# Mutations in a nanobody designed against a YcaO domain-containing protein

The target was a YcaO domain-containing protein from Actinomycetes.

Target sequence (possibly a single domain): MTEGTGRRPEVDLASGVEDVTLSILEWLGEQGVRAMIRVDAERMRDGQPAWTFAASGGPLDGGMRADGASVAECMGRALLRMREAGLAVPF

Starting nanobody (numbered sequentially along the chain): QVQLVESGGGMVQPGGSLRLSCAASGFKFILFDMSWVRRAPGKGPEWVSTIDYDGSSIYYADSVKGRFTISRDNAKNTLYLQMNSLKPEDTALYYCARVNYDVDPGGETLYWGQGTQVTVSS

Folding the sequences together gives this model.
């Protein structure tokens, strides 16, 4: 996995993937929900789902966690869980 | 009021099987990951197994892998633990637990049931 400088063809900022995830986190903050997404390098190296979303506070009784092998899988599971909990996630 | 009521424990000879059940009430069961934890005589709590809210991910302690199976029936608000090939070291009080998450470090806590006794005598 490489990072270029100046022009970054490997990172397509117009794709919106990062914006959707960050927008969800920002929206959650506005609802009084503490949230984070992280990657566990050891699980990734071992071929296990390495992405974790965690959230607590506000309308989330007991908090929640979701895991995935990719950011998209992790956030998709997180959105499903939040909607089941009654959060009207706009995305 | 959150309630977790375990049942299905008992006495069994080594090599035997038991199926534990946990009836959940007072909360929306389908929103929570659930765990089994056990407490052997003279020891602290030992995590046994966890199942995600929709059953899609399942985790076991090394000591029970291949012998125990966790499952859940979200329509009946019930958690299960099928225990096969039981050994004397499996003797413990088994607790059903609701997993609560927080984003802060150390961010999982458990909300415990009353426990059901499993005794495996040689």
């Amino acid at each position: 996995m490489t990072e270029g400088t100046g022009r970054r063809p490997e990172v397509d900022l117009a794709s919106g993937v990062e914006d959707v995830t960050l927008s969800i986190l920002e929206w959650l903050g506005e609802q009084g929900v503490r949230a984070m997404i992280r990657v566990d390098a050891e699980r990734m190296r071992d071929g296990q789902p390495a992405w974790t979303f965690a959230a607590s506070g506000g309308p989330l009784d007991g908090g929640m966690r979701a895991d995935g092998a990719s950011v998209a899988e992790c956030m998709g599971r997180a959105l499903l869980r939040m909607r089941e909990a009654g959060l009207a996630v706009p995305f | 009021q959150v309630q977790l009521v375990e049942s299905g424990g008992g006495m069994v000879q080594p090599g035997g099987s038991l199926r534990l059940s946990c009836a959940a009430s007072g909360f929306k069961f389908i929103l929570f990951d659930m765990s089994w934890v056990r407490r052997a005589p003279g020891k602290g709590p030992e995590w046994v197994s966890t199942i995600d809210y929709d059953g899609s991910s399942i985790y076991y302690a090394d000591s029970v892998k291949g012998r125990f199976t966790i499952s859940r029936d979200n329509a009946k608000n019930t958690l299960y633990l099928q225990m096969n090939s039981l050994k004397p070291e499996d003797t413990a009080l088994y607790y059903c637990a609701r997993v609560n998450y927080d984003v802060d470090p150390g961010g999982e806590t458990l909300y415990w049931g009353q426990g059901t006794q499993v005794t495996v005598s040689s």

Every structure and binding outcome described here was computationally predicted rather than measured.

## Candidate 1: F32L and E108D

The nanobody mutations F32L in CDR1 and E108D in CDR3 together ranked worse than the starting design, which remained the running best. Both shortened a side chain, but neither design could be placed reliably on the target, so no contacts explained the difference.

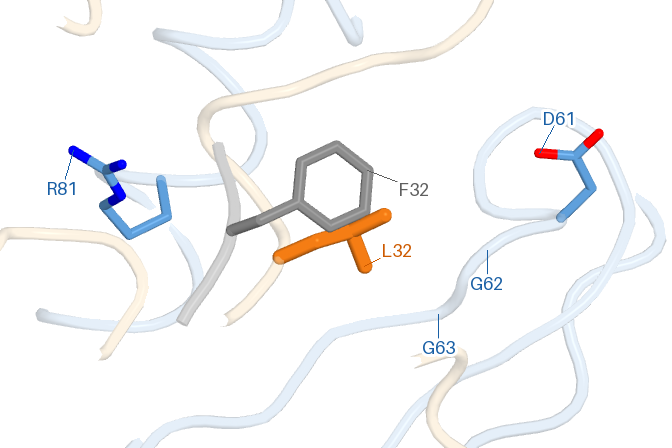
F32L is shown near target D61, G62, G63 and R81, with the old side chain gray, the new one orange and target residues blue. Each close-up shows one of several predicted models, with close polar atoms joined by dashes; some don't hold up in repeat predictions, and the text doesn't count them.

## Candidate 2: Y53W

Y53W, in CDR2, had a positive predicted effect and was carried forward. The nanobody now adopted a defined pose, with W53 lying against the helical target residues L80, R81 and E84. The larger indole ring probably covered their nonpolar portions better than tyrosine could.

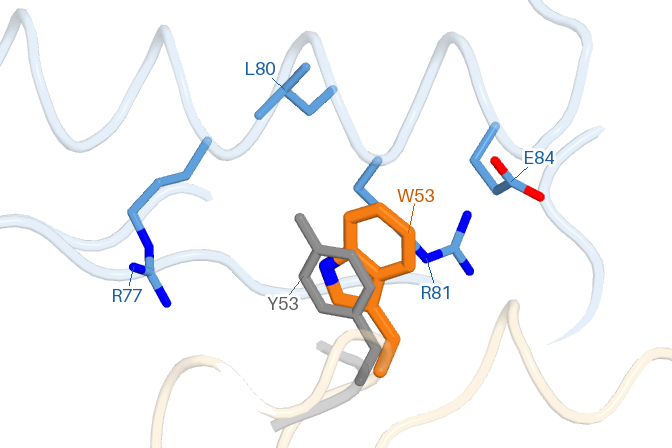
Y53W is shown with target R77, L80, R81 and E84.

## Candidate 3: S57E and V103M

With S57E in CDR2 and V103M in CDR3, the candidate ranked far worse than the running best. Nanobody S57 had hydrogen-bonded to target R77, while V103 had rested on the target strand residues R34, M36, A54 and A55. The pose became uncertain, and this comparison could not separate the two mutations.

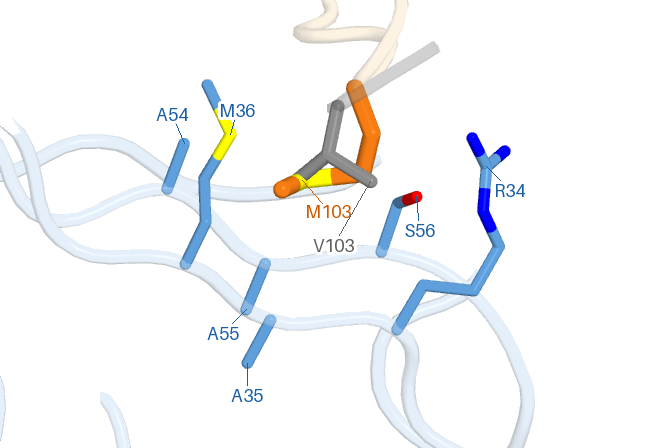
V103M is shown with target R34, M36, A54 and A55.

## Candidate 4: Y101T

The predicted effect of Y101T, in CDR3, was strongly negative. Y101 had formed a backbone-to-backbone hydrogen bond with target G62 and lain along G63, M64 and R65. Threonine gave no reliable pose. Since it offers the same backbone groups, the loss of the broad aromatic side chain was a likely cause.

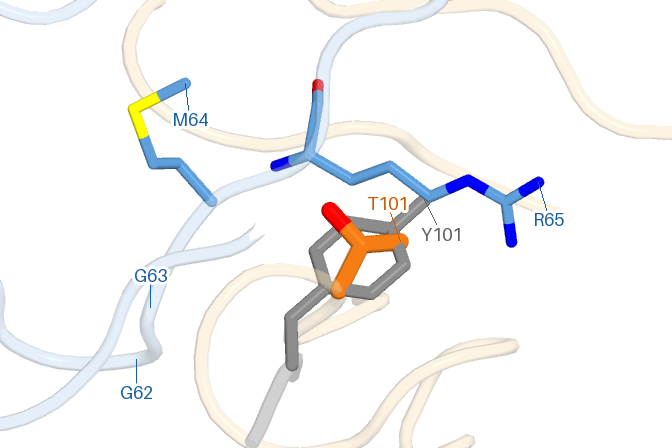
Y101T is overlaid on the earlier pose beside target G62, G63, M64 and R65.

## Candidate 5: F32N

The CDR1 variant F32N was predicted to bind far more weakly. The phenylalanine had sat against G62 in a target loop, whereas asparagine left the binding mode unresolved. Glycine exposes backbone that a flat ring can cover, and a small polar amide may have been a poor substitute.

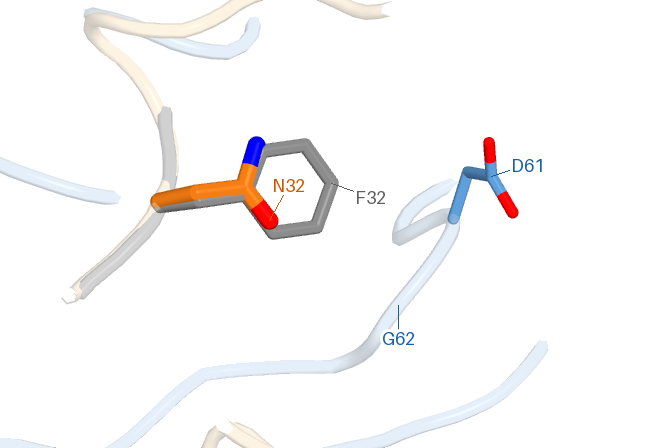
F32N is overlaid on the earlier pose beside target D61 and G62.

## Candidate 6: W53V

W53V in CDR2 ranked worse than the running best. Valine still touched target R81 but no longer reached L80 or E84. Nanobody I30 also lost contact with target E84, and hydrogen bonds from the nanobody's L31 backbone and S57 to target R81 and R77, respectively, disappeared. Tryptophan's bulk thus appeared to help seat both CDR1 and CDR2.

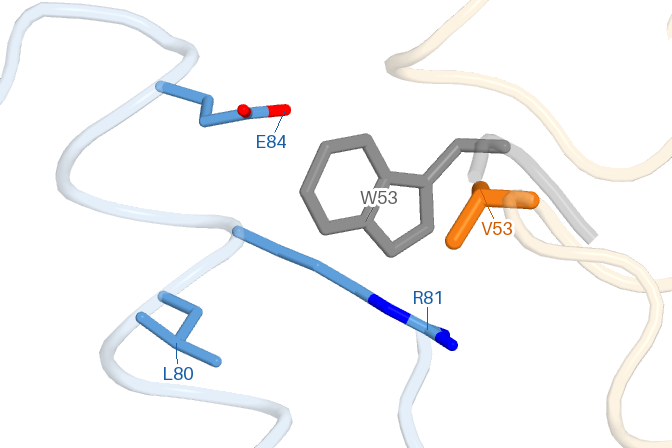
W53V is shown with target L80, R81 and E84.

## Candidate 7: V103M

On its own, V103M had a large negative predicted effect. Valine's fit against target R34, M36, A54 and A55 gave way to an uncertain pose, suggesting that this patch suited a compact, branched side chain better than a long, flexible one. V103M could therefore have accounted for candidate 3, although the effect of S57E remained unknown.

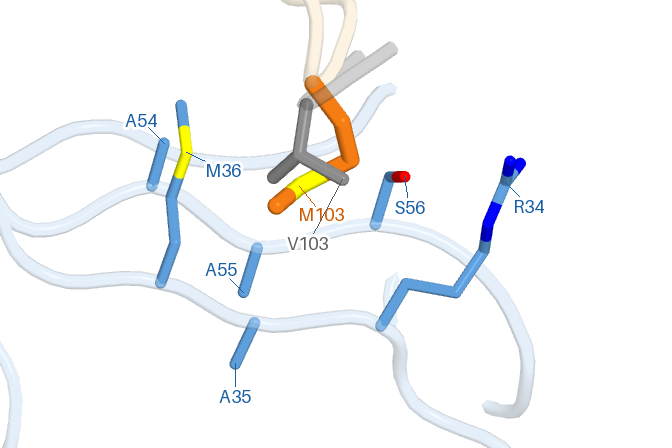
V103M is shown with target R34, M36, A54, A55 and S56.

## Candidate 8: S57Y

The CDR2 variant S57Y was predicted to bind more tightly and became the running best. Serine had offered only a hydrogen bond to target R77. Tyrosine spread across target P49, D67, G68, E73 and R77 and hydrogen-bonded to E73.

Nearby, nanobody D54 gained a salt bridge to target R77 and nanobody Y59 a hydrogen bond to target D67. This broader CDR2 footprint presumably outweighed the loss of contact between nanobody W53 and target E84.

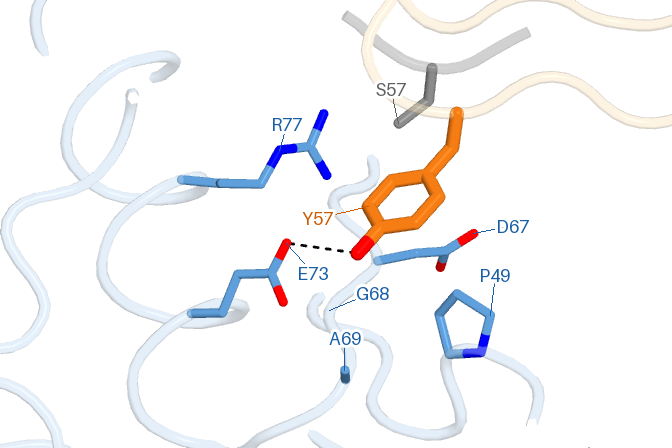
S57Y is shown with target P49, D67, G68, E73 and R77.

## Candidate 9: I30Q and N100D

Combining I30Q in CDR1 with N100D in CDR3 gave a candidate that ranked better, and both mutations were kept. D100 settled against target G62, which asparagine had only grazed, while Q30 largely gave up isoleucine's contact with target E84. Nanobody K28 lost its salt bridge to E84 and its hydrogen bond to that residue's backbone, and nanobody Y101 no longer touched target G63. These changes, mostly losses, did not readily explain the gain, and neither mutation could be credited alone.

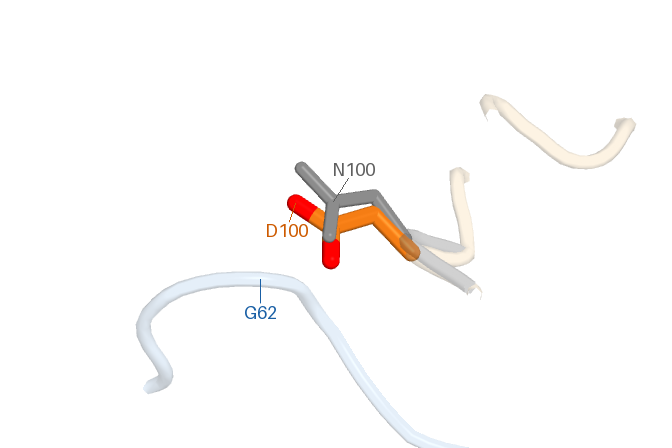
N100D is shown with target G62.

## Candidate 10: Y59F and V103E

For Y59F in CDR2 with V103E in CDR3, the predicted effect was strongly negative. No dependable pose emerged. Y59F removed the hydroxyl that had probably bonded to target D67. V103E put a charge where valine had met the largely nonpolar patch around target M36 and A54 and made a backbone hydrogen bond to target S56. Either change could have been responsible.

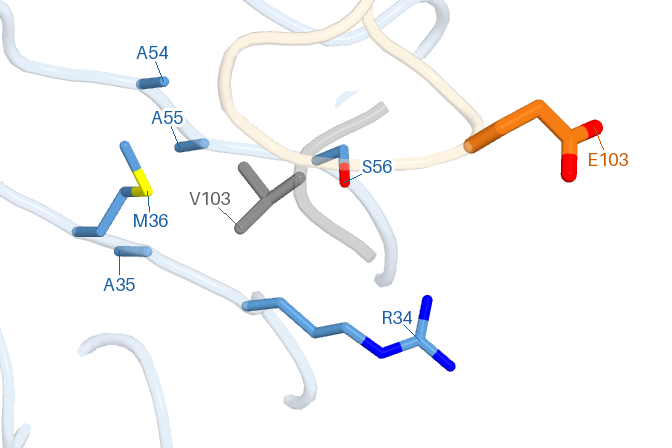
V103E is overlaid on the earlier pose beside target R34, M36, A54, A55 and S56.

## Candidate 11: Y57S and D100N

The reversions Y57S and D100N ranked far worse than the running best. S57 replaced tyrosine's broad contact with a hydrogen bond to target R77, while N100 still met target G62. The pose shifted: nanobody W53 moved from target A66 and R77 toward L80 and E84, and nanobody D54 lost its salt bridge to R77. The contacts pointed to position 57, although the pairing prevented a firm assignment.

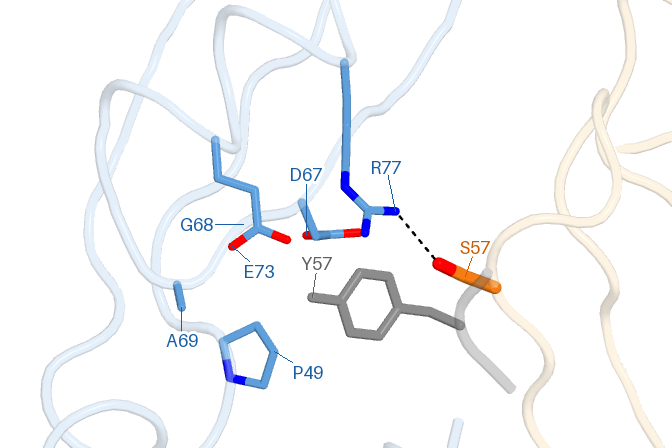
Y57S is shown with target P49, D67, G68, E73 and R77.

## Candidate 12: Y101T and V103W

A candidate carrying Y101T and V103W in CDR3 was predicted to bind much more weakly. Y101 had engaged target G62, M64 and R65, and V103 the patch around target M36, but the variant could not be positioned reliably. Tryptophan may have been too bulky, though Y101T alone had already unsettled an earlier design.

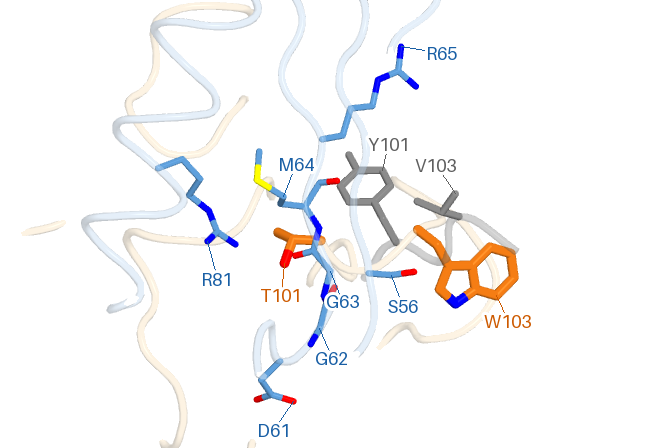
V103W and Y101T are overlaid on the earlier pose beside target S56, G62, M64 and R65.

## Candidate 13: W53Y

W53Y, which restored the starting CDR2 residue, ranked far worse. Tryptophan had spanned target A66, R77 and R81, whereas tyrosine reached only R81. A new contact between nanobody V103 and target A35 and a salt bridge from nanobody E108 to target R65 did not compensate. As with valine, the smaller side chain seemed unable to cover the site.

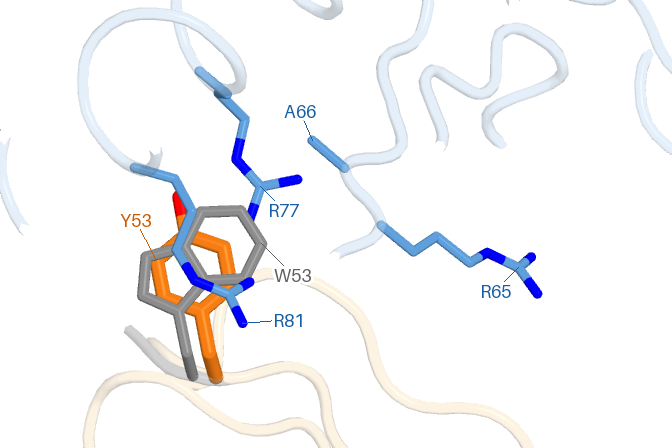
W53Y is shown with target R65, A66, R77 and R81.

## Candidate 14: D33Q and Y57W

D33Q in CDR1 and Y57W in CDR2 had a large negative predicted effect. Residue 33 only brushed target R65 in either form. W57 kept contact with target P49 and D67 and hydrogen-bonded to the D67 backbone, but lost G68, E73 and R77. Nanobody Y101 also exchanged target M64 for A54. Losing the E73 hydrogen bond plausibly mattered, although a contribution from D33Q could not be excluded.

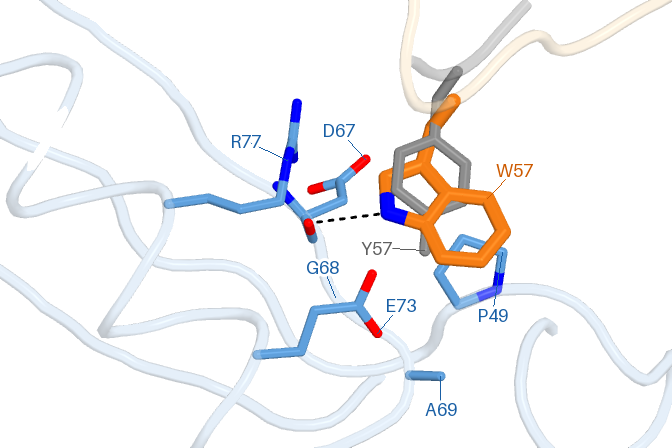
Y57W is shown with target P49, D67, G68, E73 and R77.

## Candidate 15: T109P

T109P in CDR3 ranked far worse than the running best. Neither residue touched the target consistently, so contacts offered no explanation. Proline restricts the backbone and lacks an amide hydrogen, and it may have altered the shape of the loop.

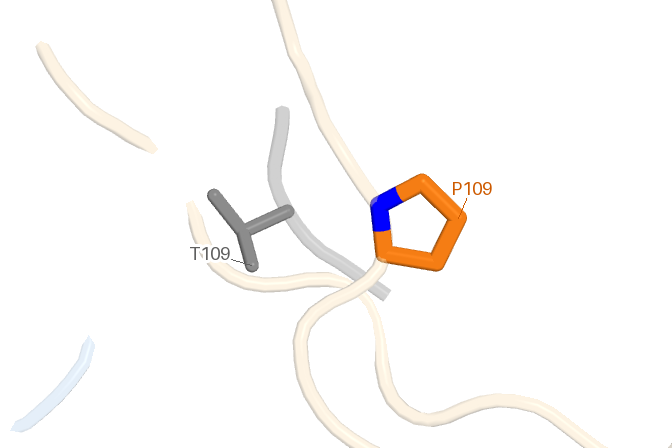
T109P is shown with no target residue near enough to draw.

## Candidate 16: S56D

The predicted effect of S56D, in the nanobody's CDR2, was negative. Aspartate formed a salt bridge with target R77, which serine had scarcely reached, but nanobody W53 lost contact with target A66 and R77. Because nanobody D52 and D54 already paired with that arginine, another carboxylate may have added too little to repay the lost packing.

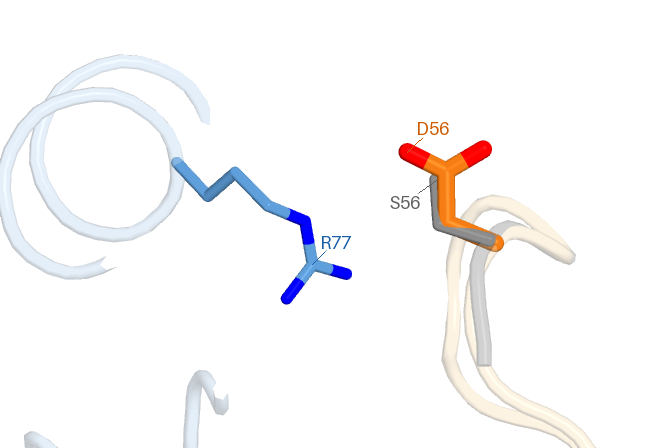
Nanobody S56D is shown with target R77.

## Candidate 17: Y57F

With Y57F in CDR2, the nanobody was predicted to bind far more weakly. Only a hydroxyl was removed, yet the pose became indeterminate. This suggested that tyrosine's hydrogen bond to target E73 helped hold its ring against target P49, D67, G68 and R77, and that an aromatic ring alone was insufficient.

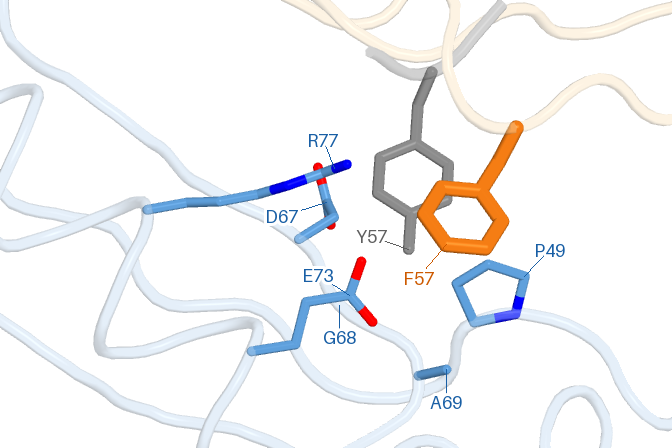
Y57F is shown with target P49, D67, G68, E73 and R77.

## Candidate 18: D102Y

The CDR3 mutation D102Y ranked worse. Aspartate had hydrogen-bonded to S56 on a target strand, whereas tyrosine made only a glancing contact there. A short hydrogen-bond acceptor probably matched the spacing better than a long aromatic side chain.

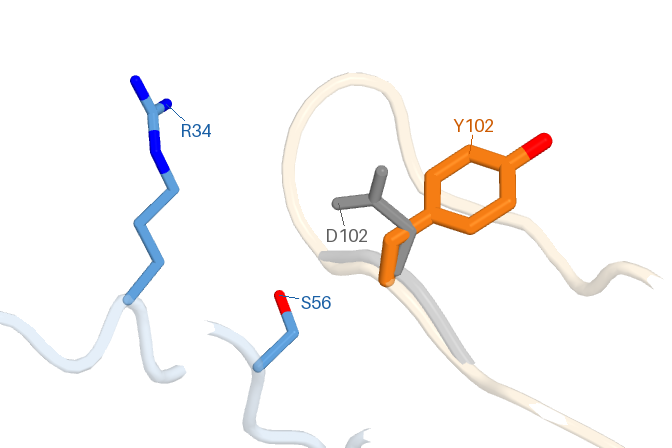
D102Y is shown with target R34 and S56.

## Candidate 19: L31D and D104R

Together, L31D in CDR1 and D104R in CDR3 had a strongly negative predicted effect. D31 kept the backbone hydrogen bond to target R81 but lost leucine's packing against R81, E84 and A85. R104 still touched target R34, as aspartate had, but brought positive charges together. Lost nonpolar contact and repulsion were both plausible causes, and neither was isolated.

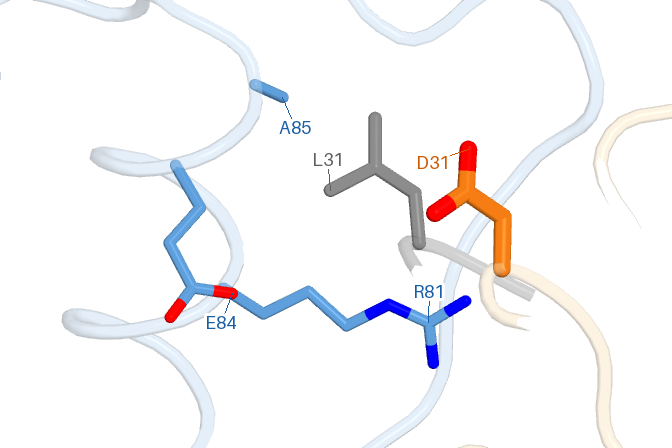
L31D is shown with target R81, E84 and A85.

## Final design: I30Q, Y53W, S57Y and N100D

Candidate 9 was the best overall. It ranked far better than the starting design, and its interface was predicted with moderate confidence.

Final sequence: QVQLVESGGGMVQPGGSLRLSCAASGFKFQLFDMSWVRRAPGKGPEWVSTIDWDGSYIYYADSVKGRFTISRDNAKNTLYLQMNSLKPEDTALYYCARVDYDVDPGGETLYWGQGTQVTVSS

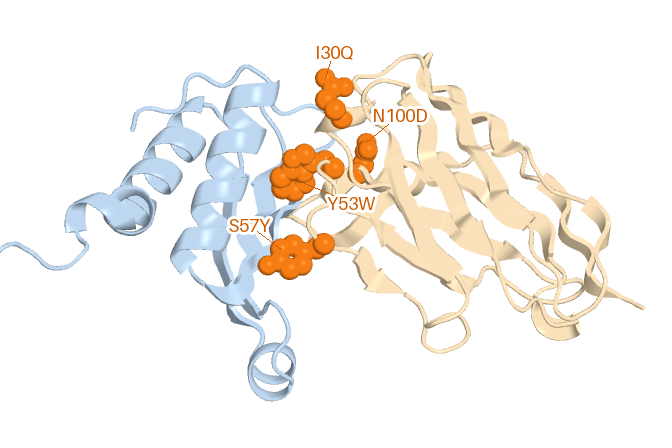
The final complex is shown with the target pale blue, the nanobody pale orange and the side chains that differ from the start as orange spheres.

## What the predictions favored against this target

In CDR2, the predictions favored two particular aromatic residues. Tryptophan at 53 spanned target A66, R77 and R81, and tyrosine at 57 combined broad packing with a hydrogen bond to target E73. Around them, the nanobody's acidic D52 and D54 paired with target R77, and its Y59 hydrogen-bonded to target D67.

In CDR3, they favored an aromatic residue at 101 along target M64 and R65, a short hydrogen-bond acceptor at 102 for target S56, and a compact hydrophobic residue at 103 for the patch around target M36. In CDR1, the preferred residues were nonpolar: phenylalanine at 32 over target G62 and, less certainly, leucine at 31 against target R81, E84 and A85.

The predictions argued against smaller side chains at nanobody positions 32, 53 and 101, removal of the hydroxyl at 57, a longer side chain at 103 and proline at 109. Negative charge at 31 or 103 and positive charge at 104 were also disfavored, though only in paired mutations. An added salt bridge to target R77 from position 56 was unfavorable when it came at the cost of nanobody W53's packing.